Q: The target is acyl carrier protein from Campylobacter: MDLIQKFFDNIGRSDIDKNSKNLLSDGIIDSMDIVSLVAEIEKYYNKPLKSDFIKAEYFENFNTIQQMIMENIK

The starting nanobody, numbered sequentially along its chain, is: EVQLVESGGGLVQPGGSLRLSCAASGFTLSRLDQIGWVRRAPGKGEELVARHELLFNLTYYADSVKGRFTISADISKNTAYLQMNSLRVEDTAVYYCARFSYDHVLRRIVEIWGQGTLVTVSS

In silico complex, binder last:
Amino acid sequence: MDLIQKFFDNIGRSDIDKNSKNLLSDGIIDSMDIVSLVAEIEKYYNKPLKSDFIKAEYFENFNTIQQMIMENIK
Amino acid sequence: EVQLVESGGGLVQPGGSLRLSCAASGFTLSRLDQIGWVRRAPGKGEELVARHELLFNLTYYADSVKGRFTISADISKNTAYLQMNSLRVEDTAVYYCARFSYDHVLRRIVEIWGQGTLVTVSS
Repeated sequence: MDLIQKFFDNIGRSDIDKNSKNLLSDGIIDSMDIVSLVAEIEKYYNKPLKSDFIKAEYFENFNTIQQMIMENIK
Repeated sequence: EVQLVESGGGLVQPGGSLRLSCAASGFTLSRLDQIGWVRRAPGKGEELVARHELLFNLTYYADSVKGRFTISADISKNTAYLQMNSLRVEDTAVYYCARFSYDHVLRRIVEIWGQGTLVTVSS
């Protein structure tokens, strides 16, 4: 969870924290936020995320984002 | 040198079609990019005509062009396209393409714009 917070902080979205929910479905984040977040994740892991595992539904909260990352780095 | 180069503009009669191209040079289009087409007509401000978010393959069209224009991209050719059908006199404008990308160093979205290509729809 601290790592996900770092990613949001880096893209200028420190207003978002571990308690935030329905991020994409409620319009709290947009497509620019998502691509920025993916870019930060790829920089941190020094590899591209697999496109088949990047889905809009993962970007709703910290738990689902972490799940997406875990599924990608296997 | 990093640039976008538009082509395919010109003079066309009402009801005609044009296909605009936007070729990236000095950088490679990425699945994390967004491509936009913006037009500026005389006496009017800029209008976002179409936008293509490549990661999820989502498209947006202004109401004024919906059903007539189609945005697309071919990453393998490093080029984006705007297919314009059923053209009207009011579509006359300079059309600009733009690429939006996240910059890791600046930690913000940065833009590259093309020089524009003129589309004239006239009898």

All structures and outcomes here are computed, with each effect drawn from comparing predicted interfaces rather than from measurement.

True or false: editing the binder with F100Q and Y102R strengthens predicted binding.

A: False; predicted binding gets much weaker. In the binder's CDR3, Phe100 rests against target Met32, while Tyr102 lies across target Ile11, Ser36 and Ala39 and hydrogen-bonds to Glu40. The candidate has no reliable pose, but trading aromatic rings for flexible polar chains probably sacrifices that packing. The starting design remains the incumbent, the best so far.

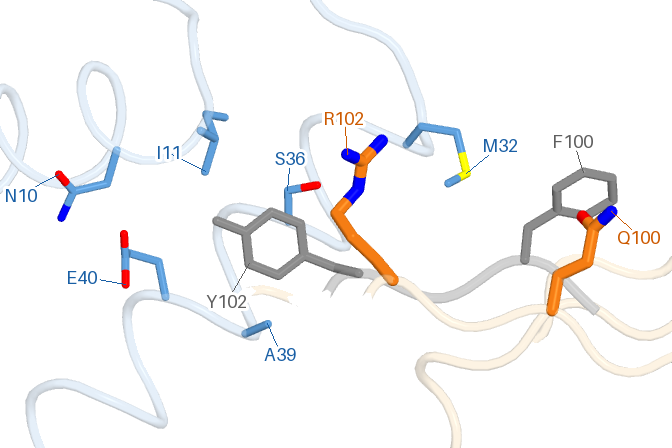
F100Q and Y102R near target Met32, Ser36 and Glu40, with old side chains gray, new ones orange and target residues blue. Only one of the repeated predictions is pictured each time, with dashes for its possible hydrogen bonds; the discussion ignores those that don't recur across predictions.

Q: If R31L and F56W were the only differences from the incumbent, would predicted binding remain the same?

A: No, it would decrease. Arg31 in CDR1 forms a salt bridge with target Glu42 and hydrogen-bonds to Ser51 and the Leu49 backbone, which a leucine side chain cannot do. Phe56 in CDR2 nestles among target Ile34, Ile54, Lys55, Ala56 and Phe59, where tryptophan may be too bulky. The new contacts are uncertain.

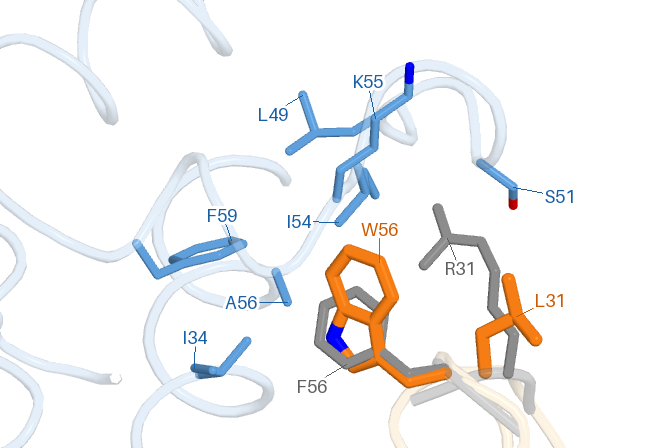
R31L and F56W, overlaid on the incumbent's pose, near target Leu49, Ser51, Ile54 and Phe59.

Q: Say whether Y102L with I109V raises predicted binding.

A: It doesn't; it lowers it sharply. Leucine lacks the hydroxyl that binder Tyr102 offers target Glu40, and valine shortens a CDR3 side chain that touches target Met32. Either loss could matter, though the candidate cannot be placed with confidence.

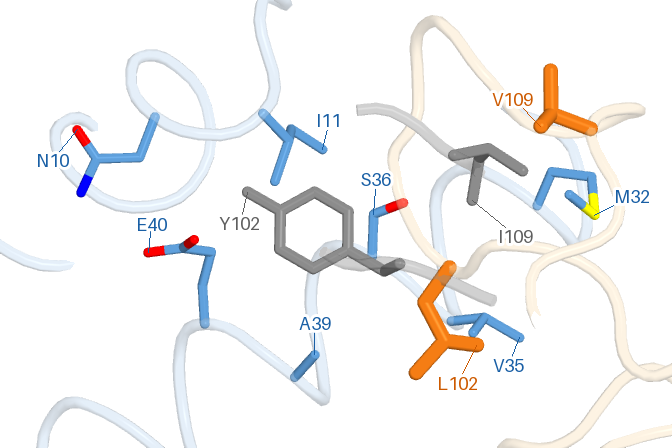
Y102L and I109V beside target Met32, Ser36, Ala39 and Glu40.

Q: True or false: L32S with L55F improves modelled binding.

A: False; modelled binding weakens. Leu32 in CDR1 meets Val38 and Ala39 on a target helix, and Leu55 in CDR2 meets target Val35 and Ile54. Serine may be too small and polar for this greasy surface, or phenylalanine too large. No dependable pose shows which.

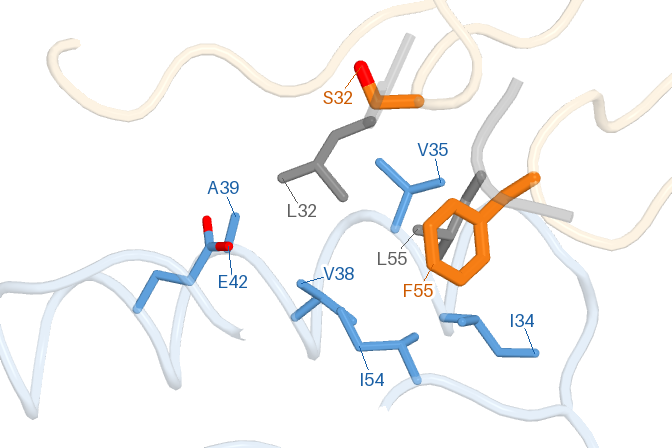
L32S and L55F with target Val35, Val38, Ala39 and Ile54.

Q: With only R31L and Y102R changed, would computed binding stay the same?

A: No, it would fall steeply. The binder gives up both the arginine that pairs with target Glu42 and the tyrosine that bonds to target Glu40. A new arginine near Glu40 might seem attractive, but no trustworthy pose emerges to support such a pairing.

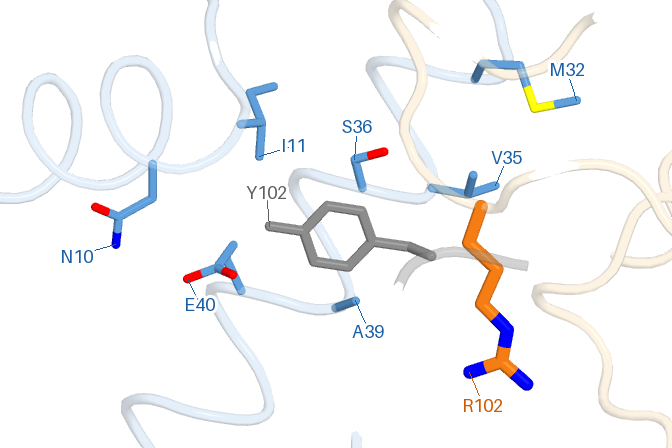
Y102R, superimposed on the incumbent's pose, near target Ile11, Ser36, Ala39 and Glu40.

Q: Say whether Q34I with H104D raises predicted binding.

A: It does, by a large margin, and this candidate becomes the incumbent. In CDR1, Gln34 hydrogen-bonds to target Ser31 and touches Met32; isoleucine lies against both and reaches target Val35, while binder Glu53 takes up a hydrogen bond to Ser31. In CDR3, Asp104 keeps histidine's contact with target Lys43 and adds a hydrogen bond through its own backbone. Nonpolar cover for the helix and a negative charge near lysine could each help, but their shares cannot be separated.

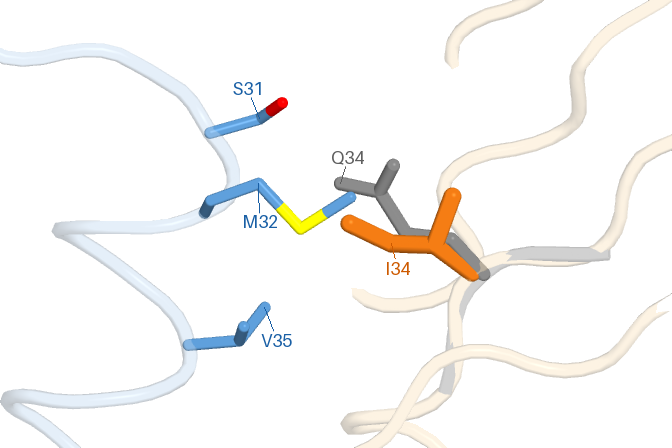
Q34I beside target Ser31, Met32 and Val35.

Q: True or false: adding L32F and R107H strengthens predicted binding.

A: False; it is predicted to be far weaker, with no settled pose. Phenylalanine may crowd the spot where binder Leu32 meets target Val38 and Ala39. In CDR3, Arg107 sits near the like charge of target Lys43 but also hydrogen-bonds to Asn10, which the shorter histidine might not reach.

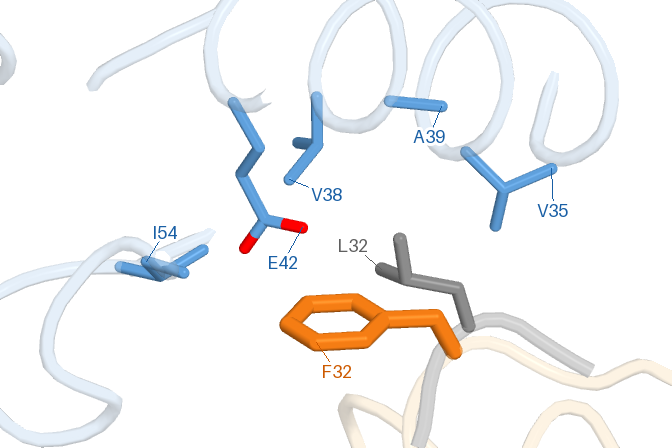
L32F, laid over the incumbent's pose, near target Val35, Val38 and Ala39.

Q: If R51T and F56Y were the only differences, would modelled binding hold steady?

A: No, it would drop greatly. Arg51 in CDR2 has no lasting target contact, though it might support its own loop. Tyrosine adds a hydroxyl where binder Phe56 meets a largely nonpolar patch around target Ile34 and Phe59, and burying it could be costly. Both ideas are tentative without a reliable pose.

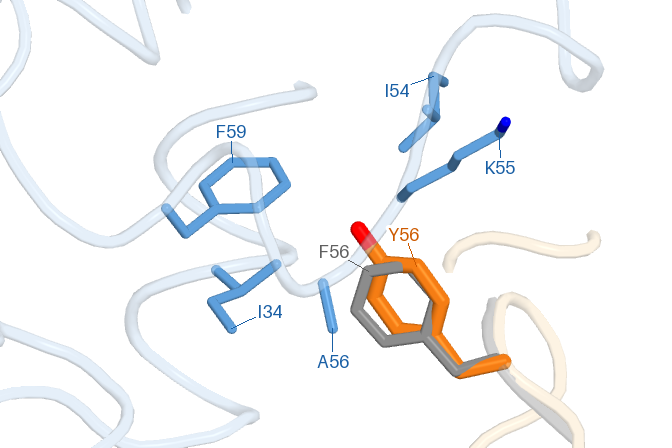
F56Y, overlaid on the incumbent's pose, among target Ile34, Ile54, Ala56 and Phe59.

Q: Say whether F56T with F100M raises computed binding.

A: It doesn't; it lowers it substantially. Threonine is probably too small to cover the target patch around Ile54 as binder Phe56 does, and methionine replaces a rigid ring against target Met32 with a flexible chain. Where the new side chains settle is unclear.

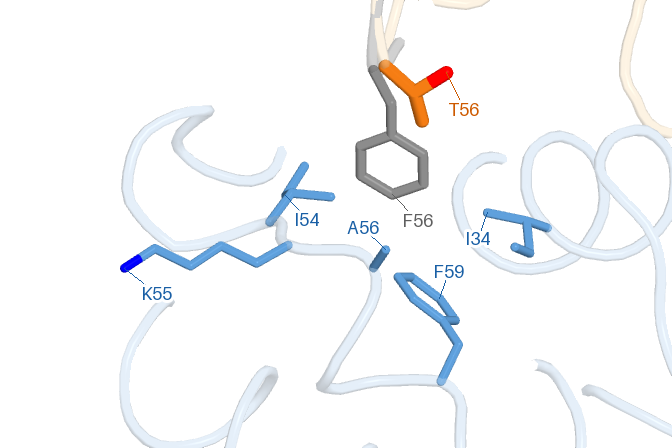
F56T, placed on the incumbent's pose, near target Ile34, Ile54, Lys55 and Phe59.

Q: True or false: L32W with R107N tightens predicted binding.

A: False; predicted binding is much weaker, and the pose is again uncertain. Asparagine may fall short of target Asn10, and tryptophan may not fit against target Val38 and Ala39. Both aromatic replacements for binder Leu32 come paired with a loss of Arg107, so the blame cannot be assigned to either position.

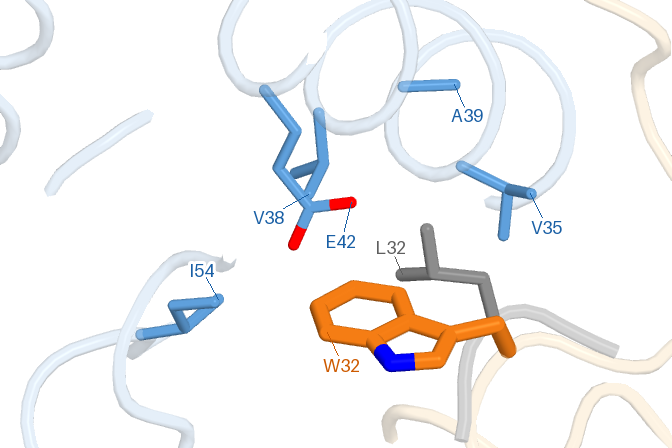
L32W beside target Val35, Val38, Ala39 and Glu42.

Q: If D104L and I109W were the only changes, would predicted binding remain the same?

A: No, it would increase, so both edits join the incumbent. Leu104 gives up aspartate's backbone hydrogen bond to target Lys43 but spreads over Ala39, Glu40 and Lys43, plausibly using the carbon stems of the charged residues. Trp109 keeps isoleucine's contact with target Met32, reaches Val35 and hydrogen-bonds to Ser36, as suits a broad ring with a donor nitrogen. Binder Leu32 and Leu55 also gain contact with target Val35, while binder Ile34 loses touch with it and with target Ser31.

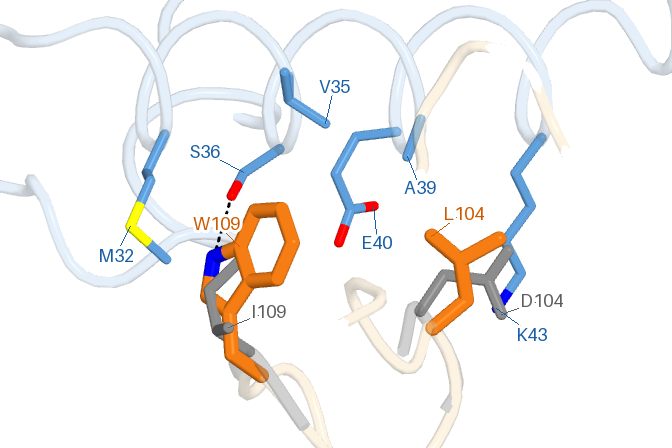
D104L and I109W along target Met32, Val35, Ser36, Ala39, Glu40 and Lys43.

Q: Say whether L55F with L104Q raises modelled binding.

A: It doesn't; it lowers it sharply. Binder Phe55 adds target Val38 to leucine's contacts, but its neighbour Phe56 loses target Ile54 and Lys55. Binder Gln104 leaves target Glu40 while gaining hydrogen bonds with Ala39 and Lys43, and binder Tyr102 loses a bond to the target's Asn10 backbone. The local gains seem to come at the expense of nearby aromatic contacts.

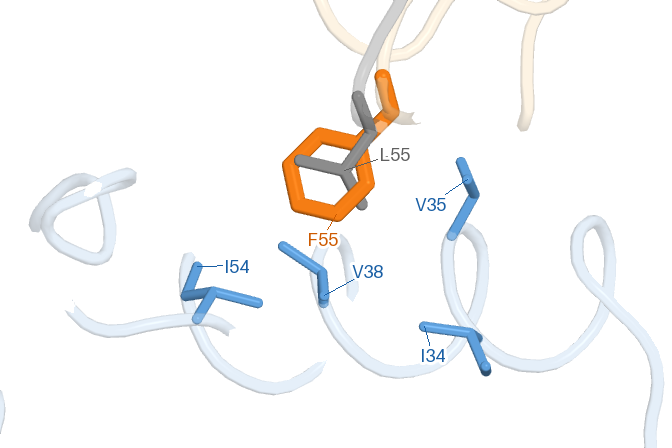
L55F among target Ile34, Val35, Val38 and Ile54.

Q: True or false: R107G with W109E strengthens computed binding.

A: False; computed binding gets far weaker. In this incumbent, Arg107 forms a salt bridge with target Glu40, which glycine cannot supply. Glutamate would put a charge where binder Trp109 covers target Met32 and Val35. Both look unfavorable, although the candidate has no convincing pose.

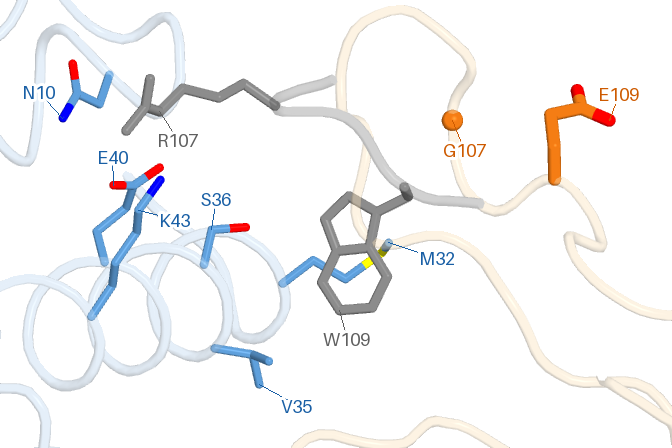
R107G and W109E, superimposed on the incumbent's pose, near target Asn10, Met32, Val35 and Glu40.

Q: With R51E and F56Y as the only differences, would predicted binding be unchanged?

A: No, it would decrease greatly. Binder Arg51 only grazes target Met32, and glutamate makes no stable contact. Binder Tyr56 stays on its patch, exchanging target Ala56 for Phe59, while binder Glu53 loses its bond to target Ser31. The added hydroxyl or the charge reversal may unsettle CDR2, but these modest shifts do not fully explain the drop.

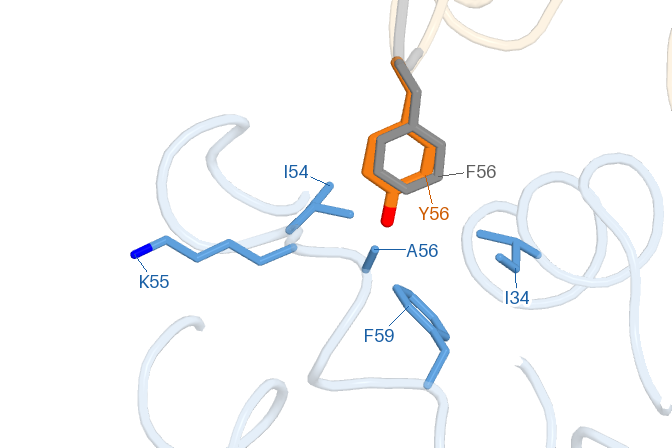
F56Y with target Ile34, Ile54, Lys55, Ala56 and Phe59.

Q: Say whether I34V with F56L raises predicted binding.

A: It doesn't; predicted binding is about flat, and the incumbent stays. Binder Val34 merely brushes target Met32, while binder Leu56 retains target Ile34, Ile54 and Lys55 but not Ala56. Binder Leu55 gains target Val38, and binder Trp109 loses its bond to target Ser36. Somewhat smaller side chains appear tolerable here when they stay nonpolar.

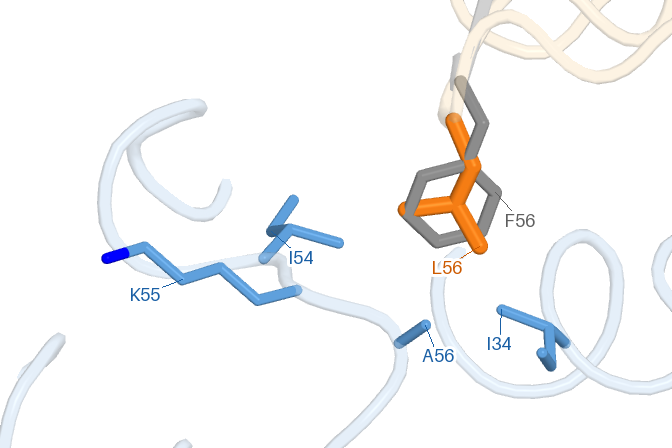
F56L beside target Ile34, Ile54, Lys55 and Ala56.

Q: True or false: R31N with R51P improves modelled binding.

A: False; modelled binding weakens greatly. Neither new residue keeps a steady hold on the target, so binder Arg31's links to target Glu42 and the Leu49 backbone vanish. Binder Ile34 also loses target Met32, and the hydrogen bonds to target Ser31 and Ser36 disappear. Asparagine lacks arginine's reach and charge, and proline may distort the base of CDR2.

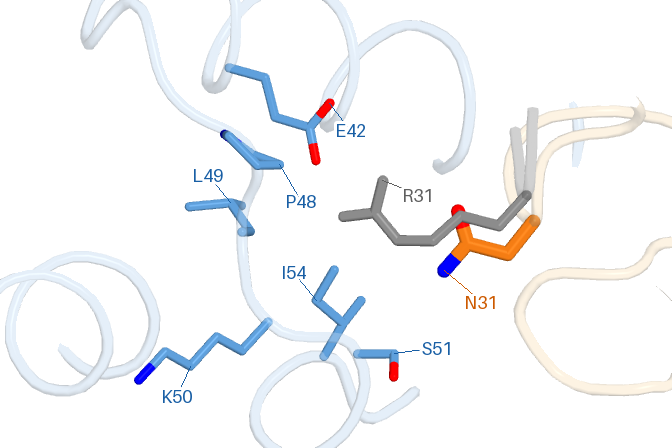
R31N near target Glu42, Leu49 and Ser51.

Q: If R31W and E53Q were the only differences, would predicted binding remain the same?

A: No, it would fall a long way. Binder Trp31 leans on target Val38 in place of arginine's bonds to Glu42 and Leu49. In CDR2, Gln53 keeps the hydrogen bond to target Ser31 and also bonds to its backbone. That makes the missing arginine the likelier cause, though the pair does not isolate it.

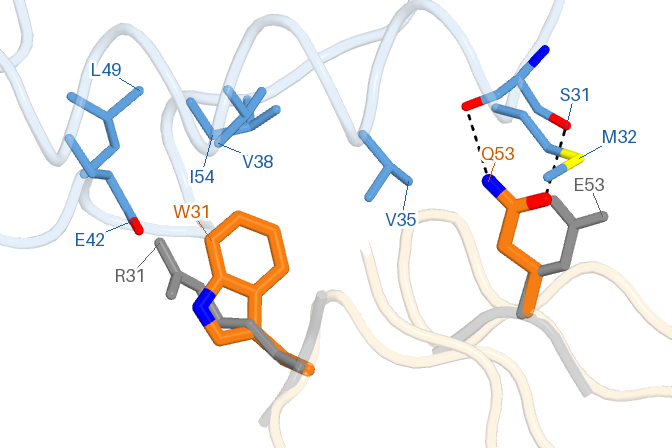
R31W and E53Q with target Ser31, Val38, Glu42 and Leu49.

Q: Which candidate ranks highest overall?

A: The one carrying Q34I, H104L and I109W relative to the start. Its predicted binding is far better than the starting design's, and its interface is modelled with moderate confidence.

Its sequence is: EVQLVESGGGLVQPGGSLRLSCAASGFTLSRLDIIGWVRRAPGKGEELVARHELLFNLTYYADSVKGRFTISADISKNTAYLQMNSLRVEDTAVYYCARFSYDLVLRRWVEIWGQGTLVTVSS

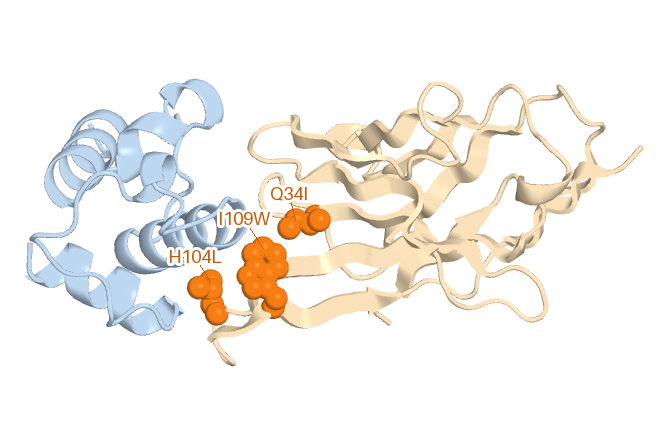
The whole final complex, with the target pale blue, the binder pale orange and side chains that differ from the start as orange spheres.

Q: What does this target want from a binder?

A: The predictions favor nonpolar cover along the target helix from Met32 to Lys43, supplied by aliphatic side chains at binder positions 32, 34 and 104 and tryptophan at 109. Beside it, the target patch around Ile34 and Ile54 suits binder Leu55 and a hydrophobic residue at 56, either phenylalanine or apparently leucine. Polar anchors complete the interface: binder Arg31 with target Glu42, binder Glu53 with target Ser31, and binder Tyr102 and Arg107 with target Glu40.

Because the edits come in pairs, individual warnings are inferences. The predictions disfavor candidates that replace binder Arg31, Phe100, Tyr102 or Arg107, put aromatic bulk at 32 or 55, or bring polar groups to 56 or a charge to 109. They also favor leaving binder Arg51 alone, despite how little it touches the target.